The binder, an antibody Fv, covered a surface of β-strands and adjoining loops on a bacterial DUF2442 domain-containing protein, where acidic side chains lay among hydrophobic patches and exposed backbone. All structures described here were modeled, and the effects on binding are estimates that no experiment has tested.

Target sequence: MLERLKYLPKIIDAKYIGNFTIEVEFDNGERKRINCRKYLKGKIFEELKDEEKFKEFFIDGYTVCWPNGADIAPETLYLEGENH

Starting design: VH: EVQLVESGGGLVQPGGSLRLSCAASGFNFKYFNMNWVRQAPGKGLEWVGEILTKRNDYTTHYAESVKGRFTISRDDSKNSLYLQMNSLKTEDTAVYYCARIPNRRQLVGGGELARSPWGQGTTVTVSS VL: DIVMTQTPLSLSVTPGQPASISCKSSQSLVLSFGHIFLNWVLQKPGQSPQRLIYEASKRDSGVPDRFSGSGSGTDFTLKISRVEAEDVGVYYCMQTYDYPTFGQGTKLEIK

Residues are numbered sequentially along each chain, without an antibody numbering scheme, and binder residues are marked VH or VL. At the start, CDR-H3 ran along the target, with VH Arg105, Leu107 and Gly109 making backbone-to-backbone hydrogen bonds to target Gly61, Ile59 and Phe57. In CDR-H2, VH Arg55 formed salt bridges with target Asp60 and Asp71. CDR-L1 covered the strands carrying target Asp13 to Lys15 and Glu23 to Glu25. Each trial was made on, and compared with, the best design so far, called the template.

Trial 1 combined VH L107R with VL S32R and was predicted to impair binding severely. VH Leu107 had rested against target Asp13 and Ile59, while VL Ser32 had hydrogen-bonded to target Glu25 and Arg31. Long, charged side chains may have been hard to fit despite the nearby acids, but the variant could not be placed reliably, and neither substitution could be blamed alone.

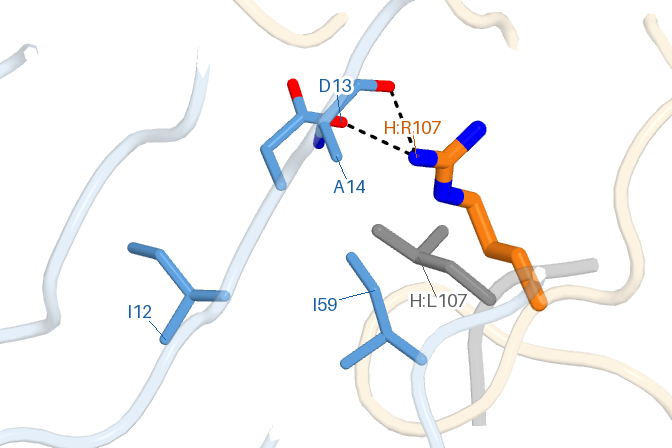
VH L107R near target Asp13 and Ile59, with the old side chain in gray, the new one in orange and target residues in blue. Only one of the repeated predictions is pictured each time, with dashes for its possible hydrogen bonds; the text counts only contacts that most of the models share.

Trial 2, VH Q106I with VL H35Y, was expected to give a weaker binder. VH Gln106 had only grazed target Phe58 to Gly61, whereas VL His35 had hydrogen-bonded to target Asp13 and the backbone of Ala14. A larger tyrosine might not reproduce those bonds, although the modeled complex was too uncertain to tell.

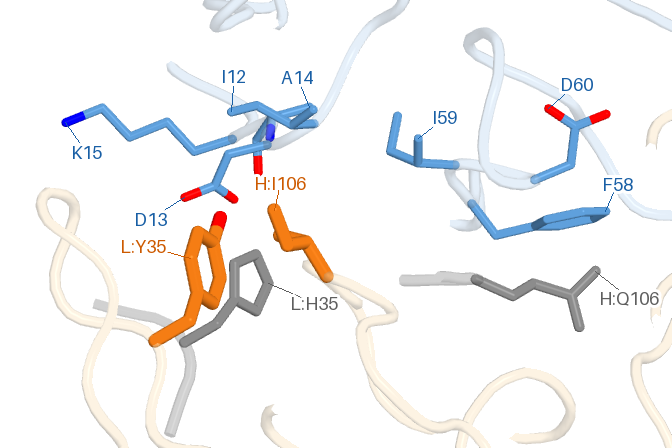
VH Q106I and VL H35Y, laid onto the template's pose, with target Asp13, Ala14, Phe58 and Asp60.

In trial 3, VH L113I was predicted to leave binding about the same. Isoleucine lay against target Glu56, Phe57, Phe58 and Pro67 just as leucine had, suggesting that this patch accepted either branching pattern. The template kept leucine.

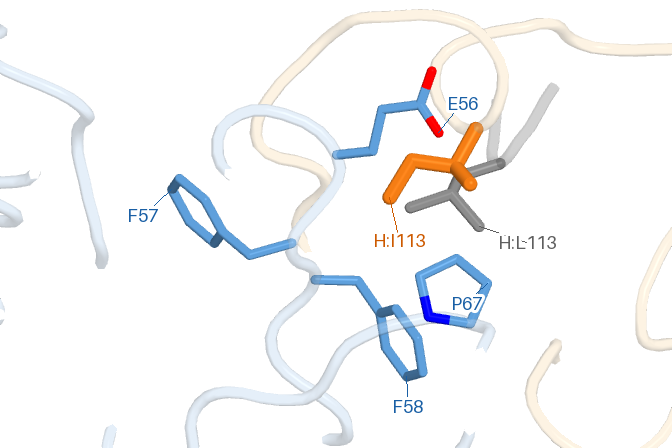
VH L113I beside target Glu56, Phe57, Phe58 and Pro67.

The VH Q106R variant of trial 4 was expected to be a much weaker binder. Glutamine's light contacts did not explain so large a loss, and no dependable complex emerged. Because the position lay between two residues that paired with the target's backbone, arginine may have disturbed that stretch of CDR-H3.

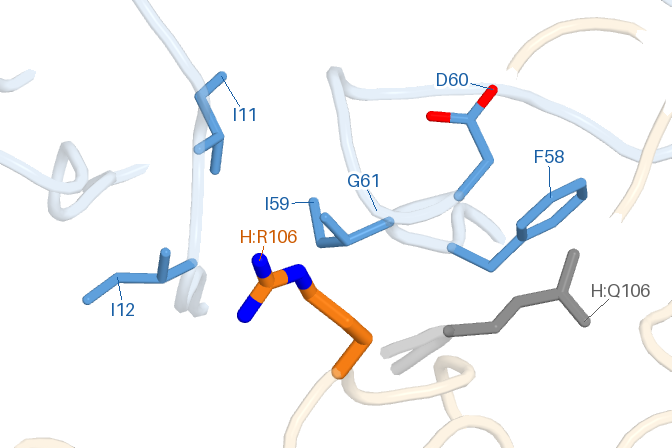
VH Q106R, laid onto the template's pose, with target Ile11, Ile12 and Phe58 to Gly61.

Trial 5 paired VH R55H with VL F33R and was predicted to impair binding greatly. Histidine, shorter and mostly neutral, would be unlikely to keep the salt bridges to target Asp60 and Asp71. VL Phe33 had spread across target Asp13 to Lys15, Glu23 to Glu25 and Arg31, a surface that arginine might cover poorly. Either loss could have mattered, and the variant's placement remained unresolved.

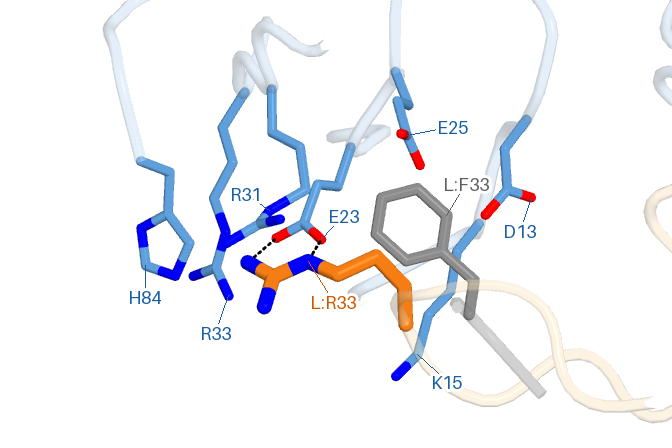
VL F33R among target Asp13, Lys15, Glu23, Glu25 and Arg31.

Trial 6 paired VH G109I with VH L113M and was predicted to improve binding. VH Ile109 gave up glycine's backbone bond to target Phe57 but set a hydrophobic side chain against Ala14 and Phe57. VH Met113 kept leucine's contacts except for Phe57, and VH Val108 lost its contact with target Phe58. The new isoleucine packing was a plausible cause, though this trial did not separate the substitutions. Both entered the template.

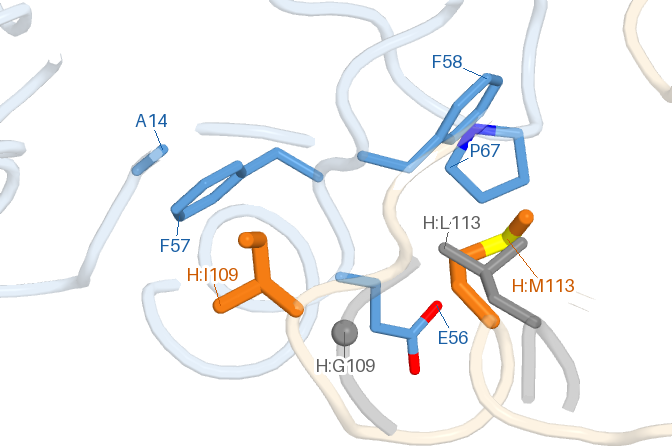
VH G109I and L113M with target Ala14, Glu56, Phe57, Phe58 and Pro67.

With VH N28P and M113G, the variant in trial 7 was expected to bind about as well as the template. In CDR-H1, proline replaced a hydrogen bond to the backbone of target Pro67 with packing against that residue. Glycine gave up methionine's contacts with target Glu56, Phe58 and Pro67. The effects may have been small or may have cancelled, and neither substitution was kept.

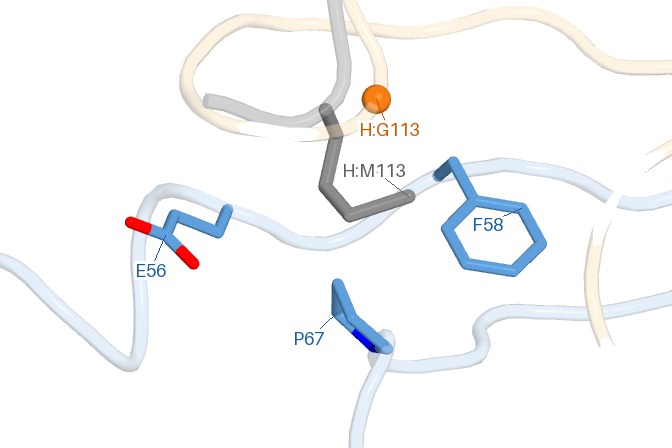
VH M113G beside target Glu56, Phe58 and Pro67.

Trial 8, VH L107P with VH I109G, was expected to yield a far weaker binder. Proline lacks an amide hydrogen and restricts the backbone, so it could have broken the pairing with target Ile59. Glycine removed the side chain that had met target Ala14 and Phe57. Without a trustworthy model of the complex, both explanations remained inferences.

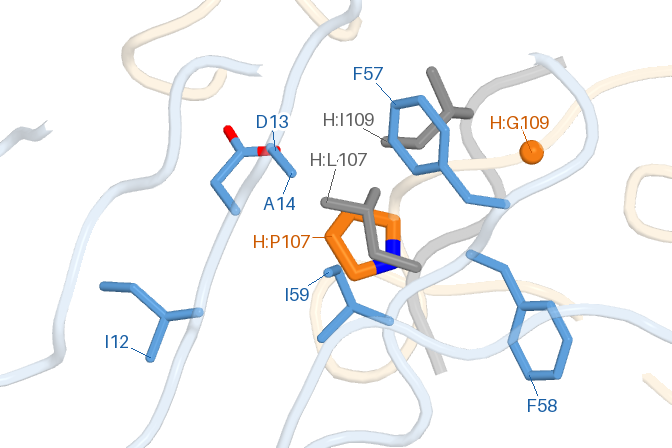
VH L107P and I109G with target Asp13, Ala14, Phe57 and Ile59.

VL L29I, in trial 9, made no appreciable difference to predicted binding. Neither side chain at this CDR-L1 position touched the target consistently, and the loss of contact between VH Met113 and target Glu56 carried no evident cost. The template was unchanged.

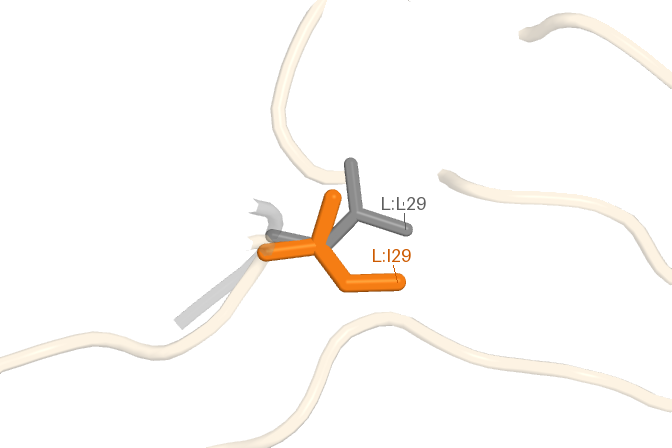
VL L29I, with no target residue close enough to be drawn.

Trial 10 introduced VH G111D, which was predicted to improve binding greatly. Glycine had only brushed target Glu56. Now the backbones of VH Asp111, Glu112 and Met113 all hydrogen-bonded to it, and VH Ile109 gained a backbone bond with target Phe57. Two acids would ordinarily repel, but these bonds came from the binder's main chain, so aspartate probably favored a loop shape that cradled Glu56. The substitution joined the template.

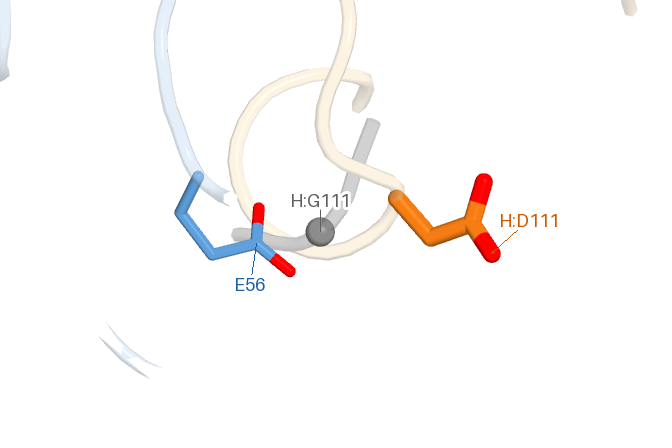
VH G111D beside target Glu56.

In trial 11, VH L107Y was predicted to impair binding sharply. Tyrosine kept the packing and backbone bond with target Ile59 and added a hydrogen bond to Asp13. Elsewhere, contacts formed with target Phe58, Asp60 and Tyr62, while VH Tyr31 lost target Pro67 and Asn68 and VH Met113 lost its packing against Glu56. These exchanges did not clearly account for the outcome, though the larger ring may have shifted the binder's seating.

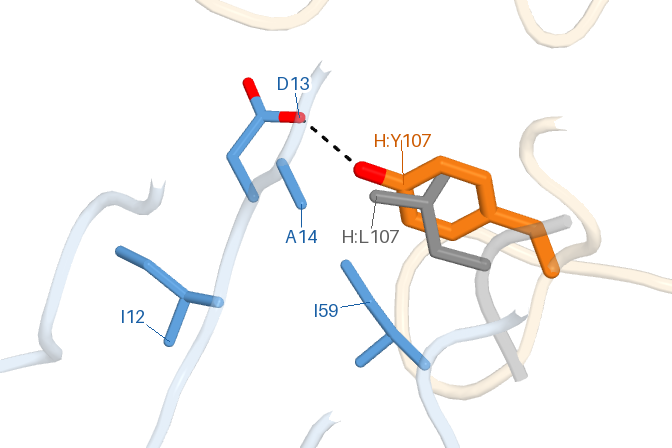
VH L107Y with target Ile12, Asp13, Ala14 and Ile59.

Trial 12 made the reversion VH I109G alone, and the result was expected to be a much weaker binder. The packing against target Ala14 and Phe57 disappeared along with the backbone bond, leaving only faint contact with Phe57 and Phe58. VH Tyr31 also exchanged target Asn68 for Phe58. This isolated the value of isoleucine in this template, where it probably anchored the loop.

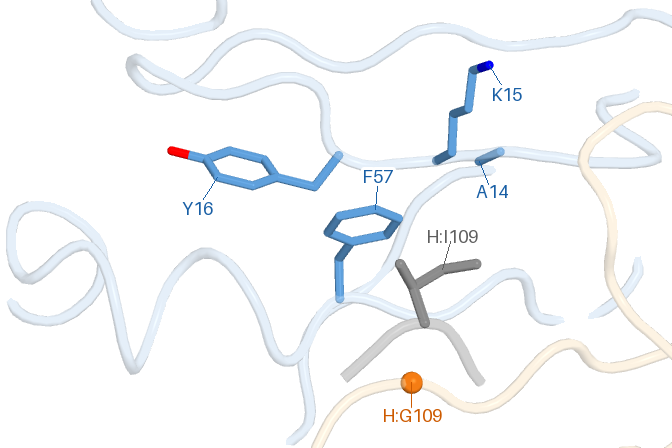
VH I109G with target Ala14, Lys15, Tyr16 and Phe57.

VH L107D, in trial 13, was predicted to impair binding severely. The variant had no reliable placement, but aspartate would have brought a negative charge next to target Asp13 and removed hydrophobic cover from Ile59. Every replacement tried here had fared badly, alone or paired, suggesting a need for leucine's size and nonpolar character.

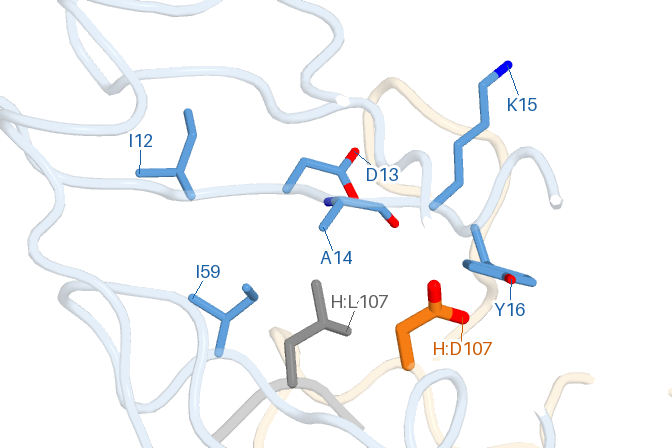
VH L107D, laid onto the template's pose, with target Ile12 to Tyr16 and Ile59.

Trial 14, VH I109Y, was expected to produce a weaker binder. Tyrosine retained isoleucine's contacts, reached target Ile59, and hydrogen-bonded to Asp13 and the backbone of Ala14. However, VL Ser32 lost a bond to that same Asp13, VL His35 lost its bond to Ala14, and VH Glu112 no longer packed against target Glu56. The tyrosine appeared to compete with CDR-L1 for the same partners.

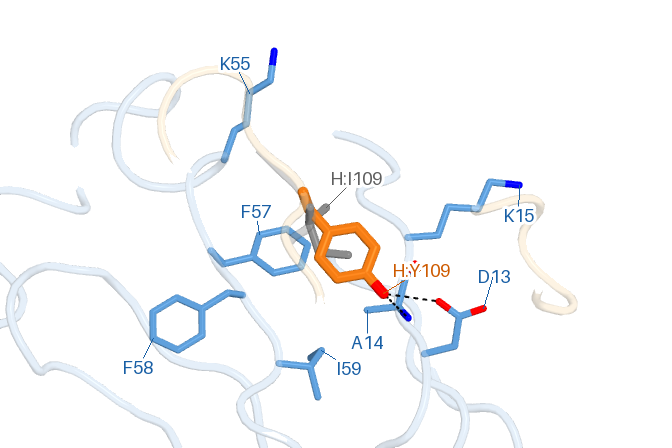
VH I109Y with target Asp13, Ala14, Phe57 and Ile59.

Trial 15 made the reversion VH M113L, which was predicted to improve binding. Leucine kept the backbone bond to target Glu56 and the packing against Glu56 and Pro67, while contacting Phe57 in place of Phe58. The less flexible side chain may have fitted this patch better. Leucine returned to the template.

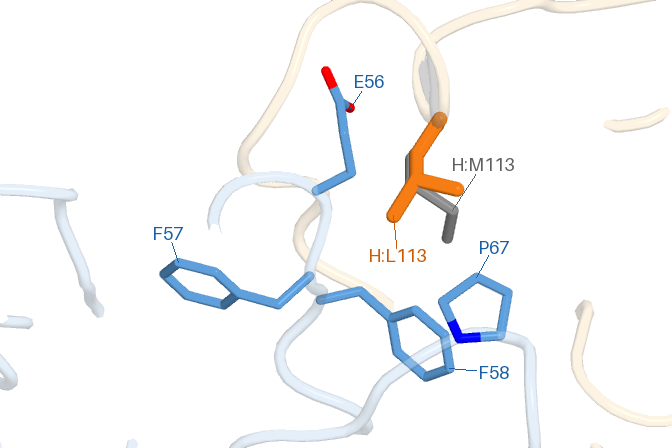
VH M113L beside target Glu56, Phe57, Phe58 and Pro67.

In trial 16, VH Y31L left predicted binding essentially unchanged. Tyrosine had covered target Pro67, Asn68 and Gly69, whereas leucine reached only Pro67. VH Phe32 moved from target Pro67 to Phe58, and VH Arg55 lost Cys65. New contacts from VH Val108 to target Phe58 and from the VH Gly110 backbone to Phe57 may have compensated. The template retained tyrosine.

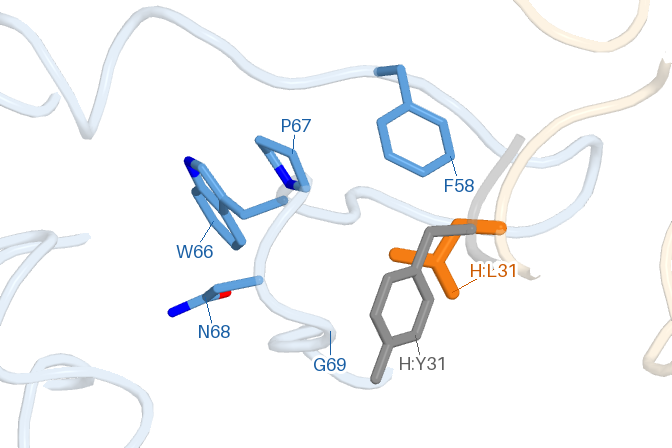
VH Y31L with target Phe58 and Trp66 to Gly69.

Trial 17 combined VH Y31D with VL H35A and was expected to give a far weaker binder. Aspartate replaced the ring lying on target Pro67 to Gly69 with a charge, and alanine could not supply histidine's hydrogen bond to the backbone of target Ala14. The complex was too uncertain to interpret, and the two effects could not be separated.

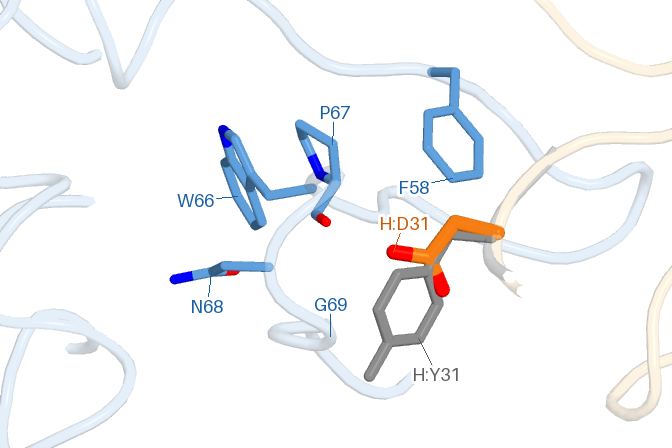
VH Y31D, laid onto the template's pose, with target Phe58 and Trp66 to Gly69.

VL S32N and F33R, in trial 18, were together predicted to impair binding greatly. Serine had hydrogen-bonded to target Asp13, Glu25 and Arg31, beside the broad footprint of phenylalanine. Asparagine may have disrupted that network, and arginine may have been unwelcome near target Lys15 and Arg31. No convincing complex was obtained, and neither position had been changed alone.

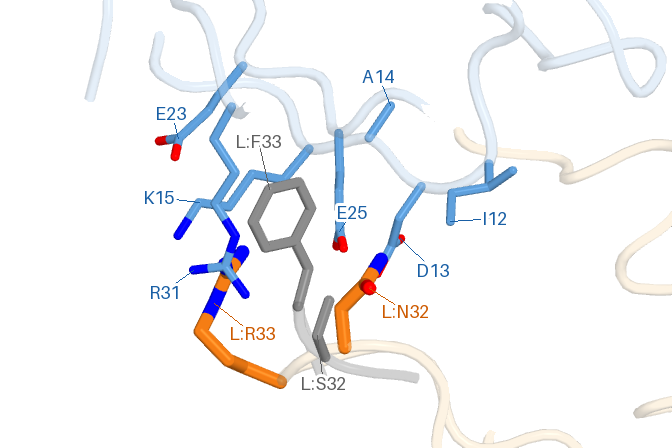
VL S32N and F33R, laid onto the template's pose, with target Asp13, Lys15, Glu25 and Arg31.

The best design overall was the template from trial 15, which differed from the start by VH G109I and G111D and was expected to be a much stronger binder.

Final design: VH: EVQLVESGGGLVQPGGSLRLSCAASGFNFKYFNMNWVRQAPGKGLEWVGEILTKRNDYTTHYAESVKGRFTISRDDSKNSLYLQMNSLKTEDTAVYYCARIPNRRQLVIGDELARSPWGQGTTVTVSS VL: DIVMTQTPLSLSVTPGQPASISCKSSQSLVLSFGHIFLNWVLQKPGQSPQRLIYEASKRDSGVPDRFSGSGSGTDFTLKISRVEAEDVGVYYCMQTYDYPTFGQGTKLEIK

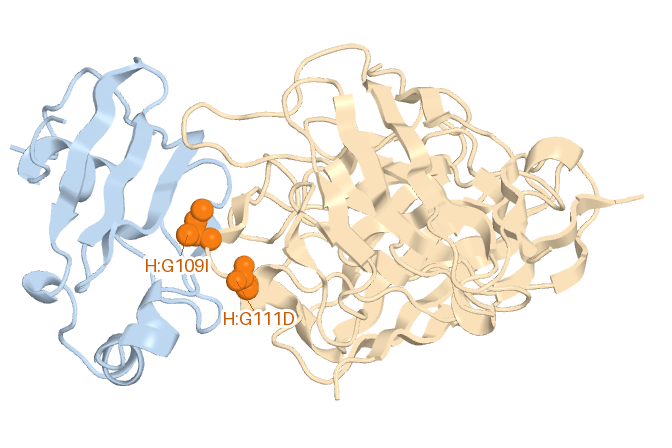
The whole final complex, with the target in pale blue, the binder in pale orange and the side chains of VH G109I and G111D as orange spheres.

Taken together, the predictions favored a CDR-H3 that paired with the backbone of target Phe57, Ile59 and Gly61 and carried medium-sized aliphatic side chains: VH Leu107 against Asp13 and Ile59, VH Ile109 against Ala14 and Phe57, and, less strictly, VH Leu113 against Phe57 and Pro67. They also favored VH Asp111, with the loop's backbone bonded to target Glu56. The best design retained the positive VH Arg55 at target Asp60 and Asp71, and the small polar VL Ser32, aromatic VL Phe33 and hydrogen-bonding VL His35 on the strands, although these were tested only in paired substitutions. VL Leu29 and VH Tyr31 each tolerated an aliphatic replacement. The predictions disfavored arginine at VH 106, aspartate or tyrosine at VH 107, and glycine or tyrosine at VH 109. Despite the site's many acids, no variant with an added arginine was predicted to improve binding.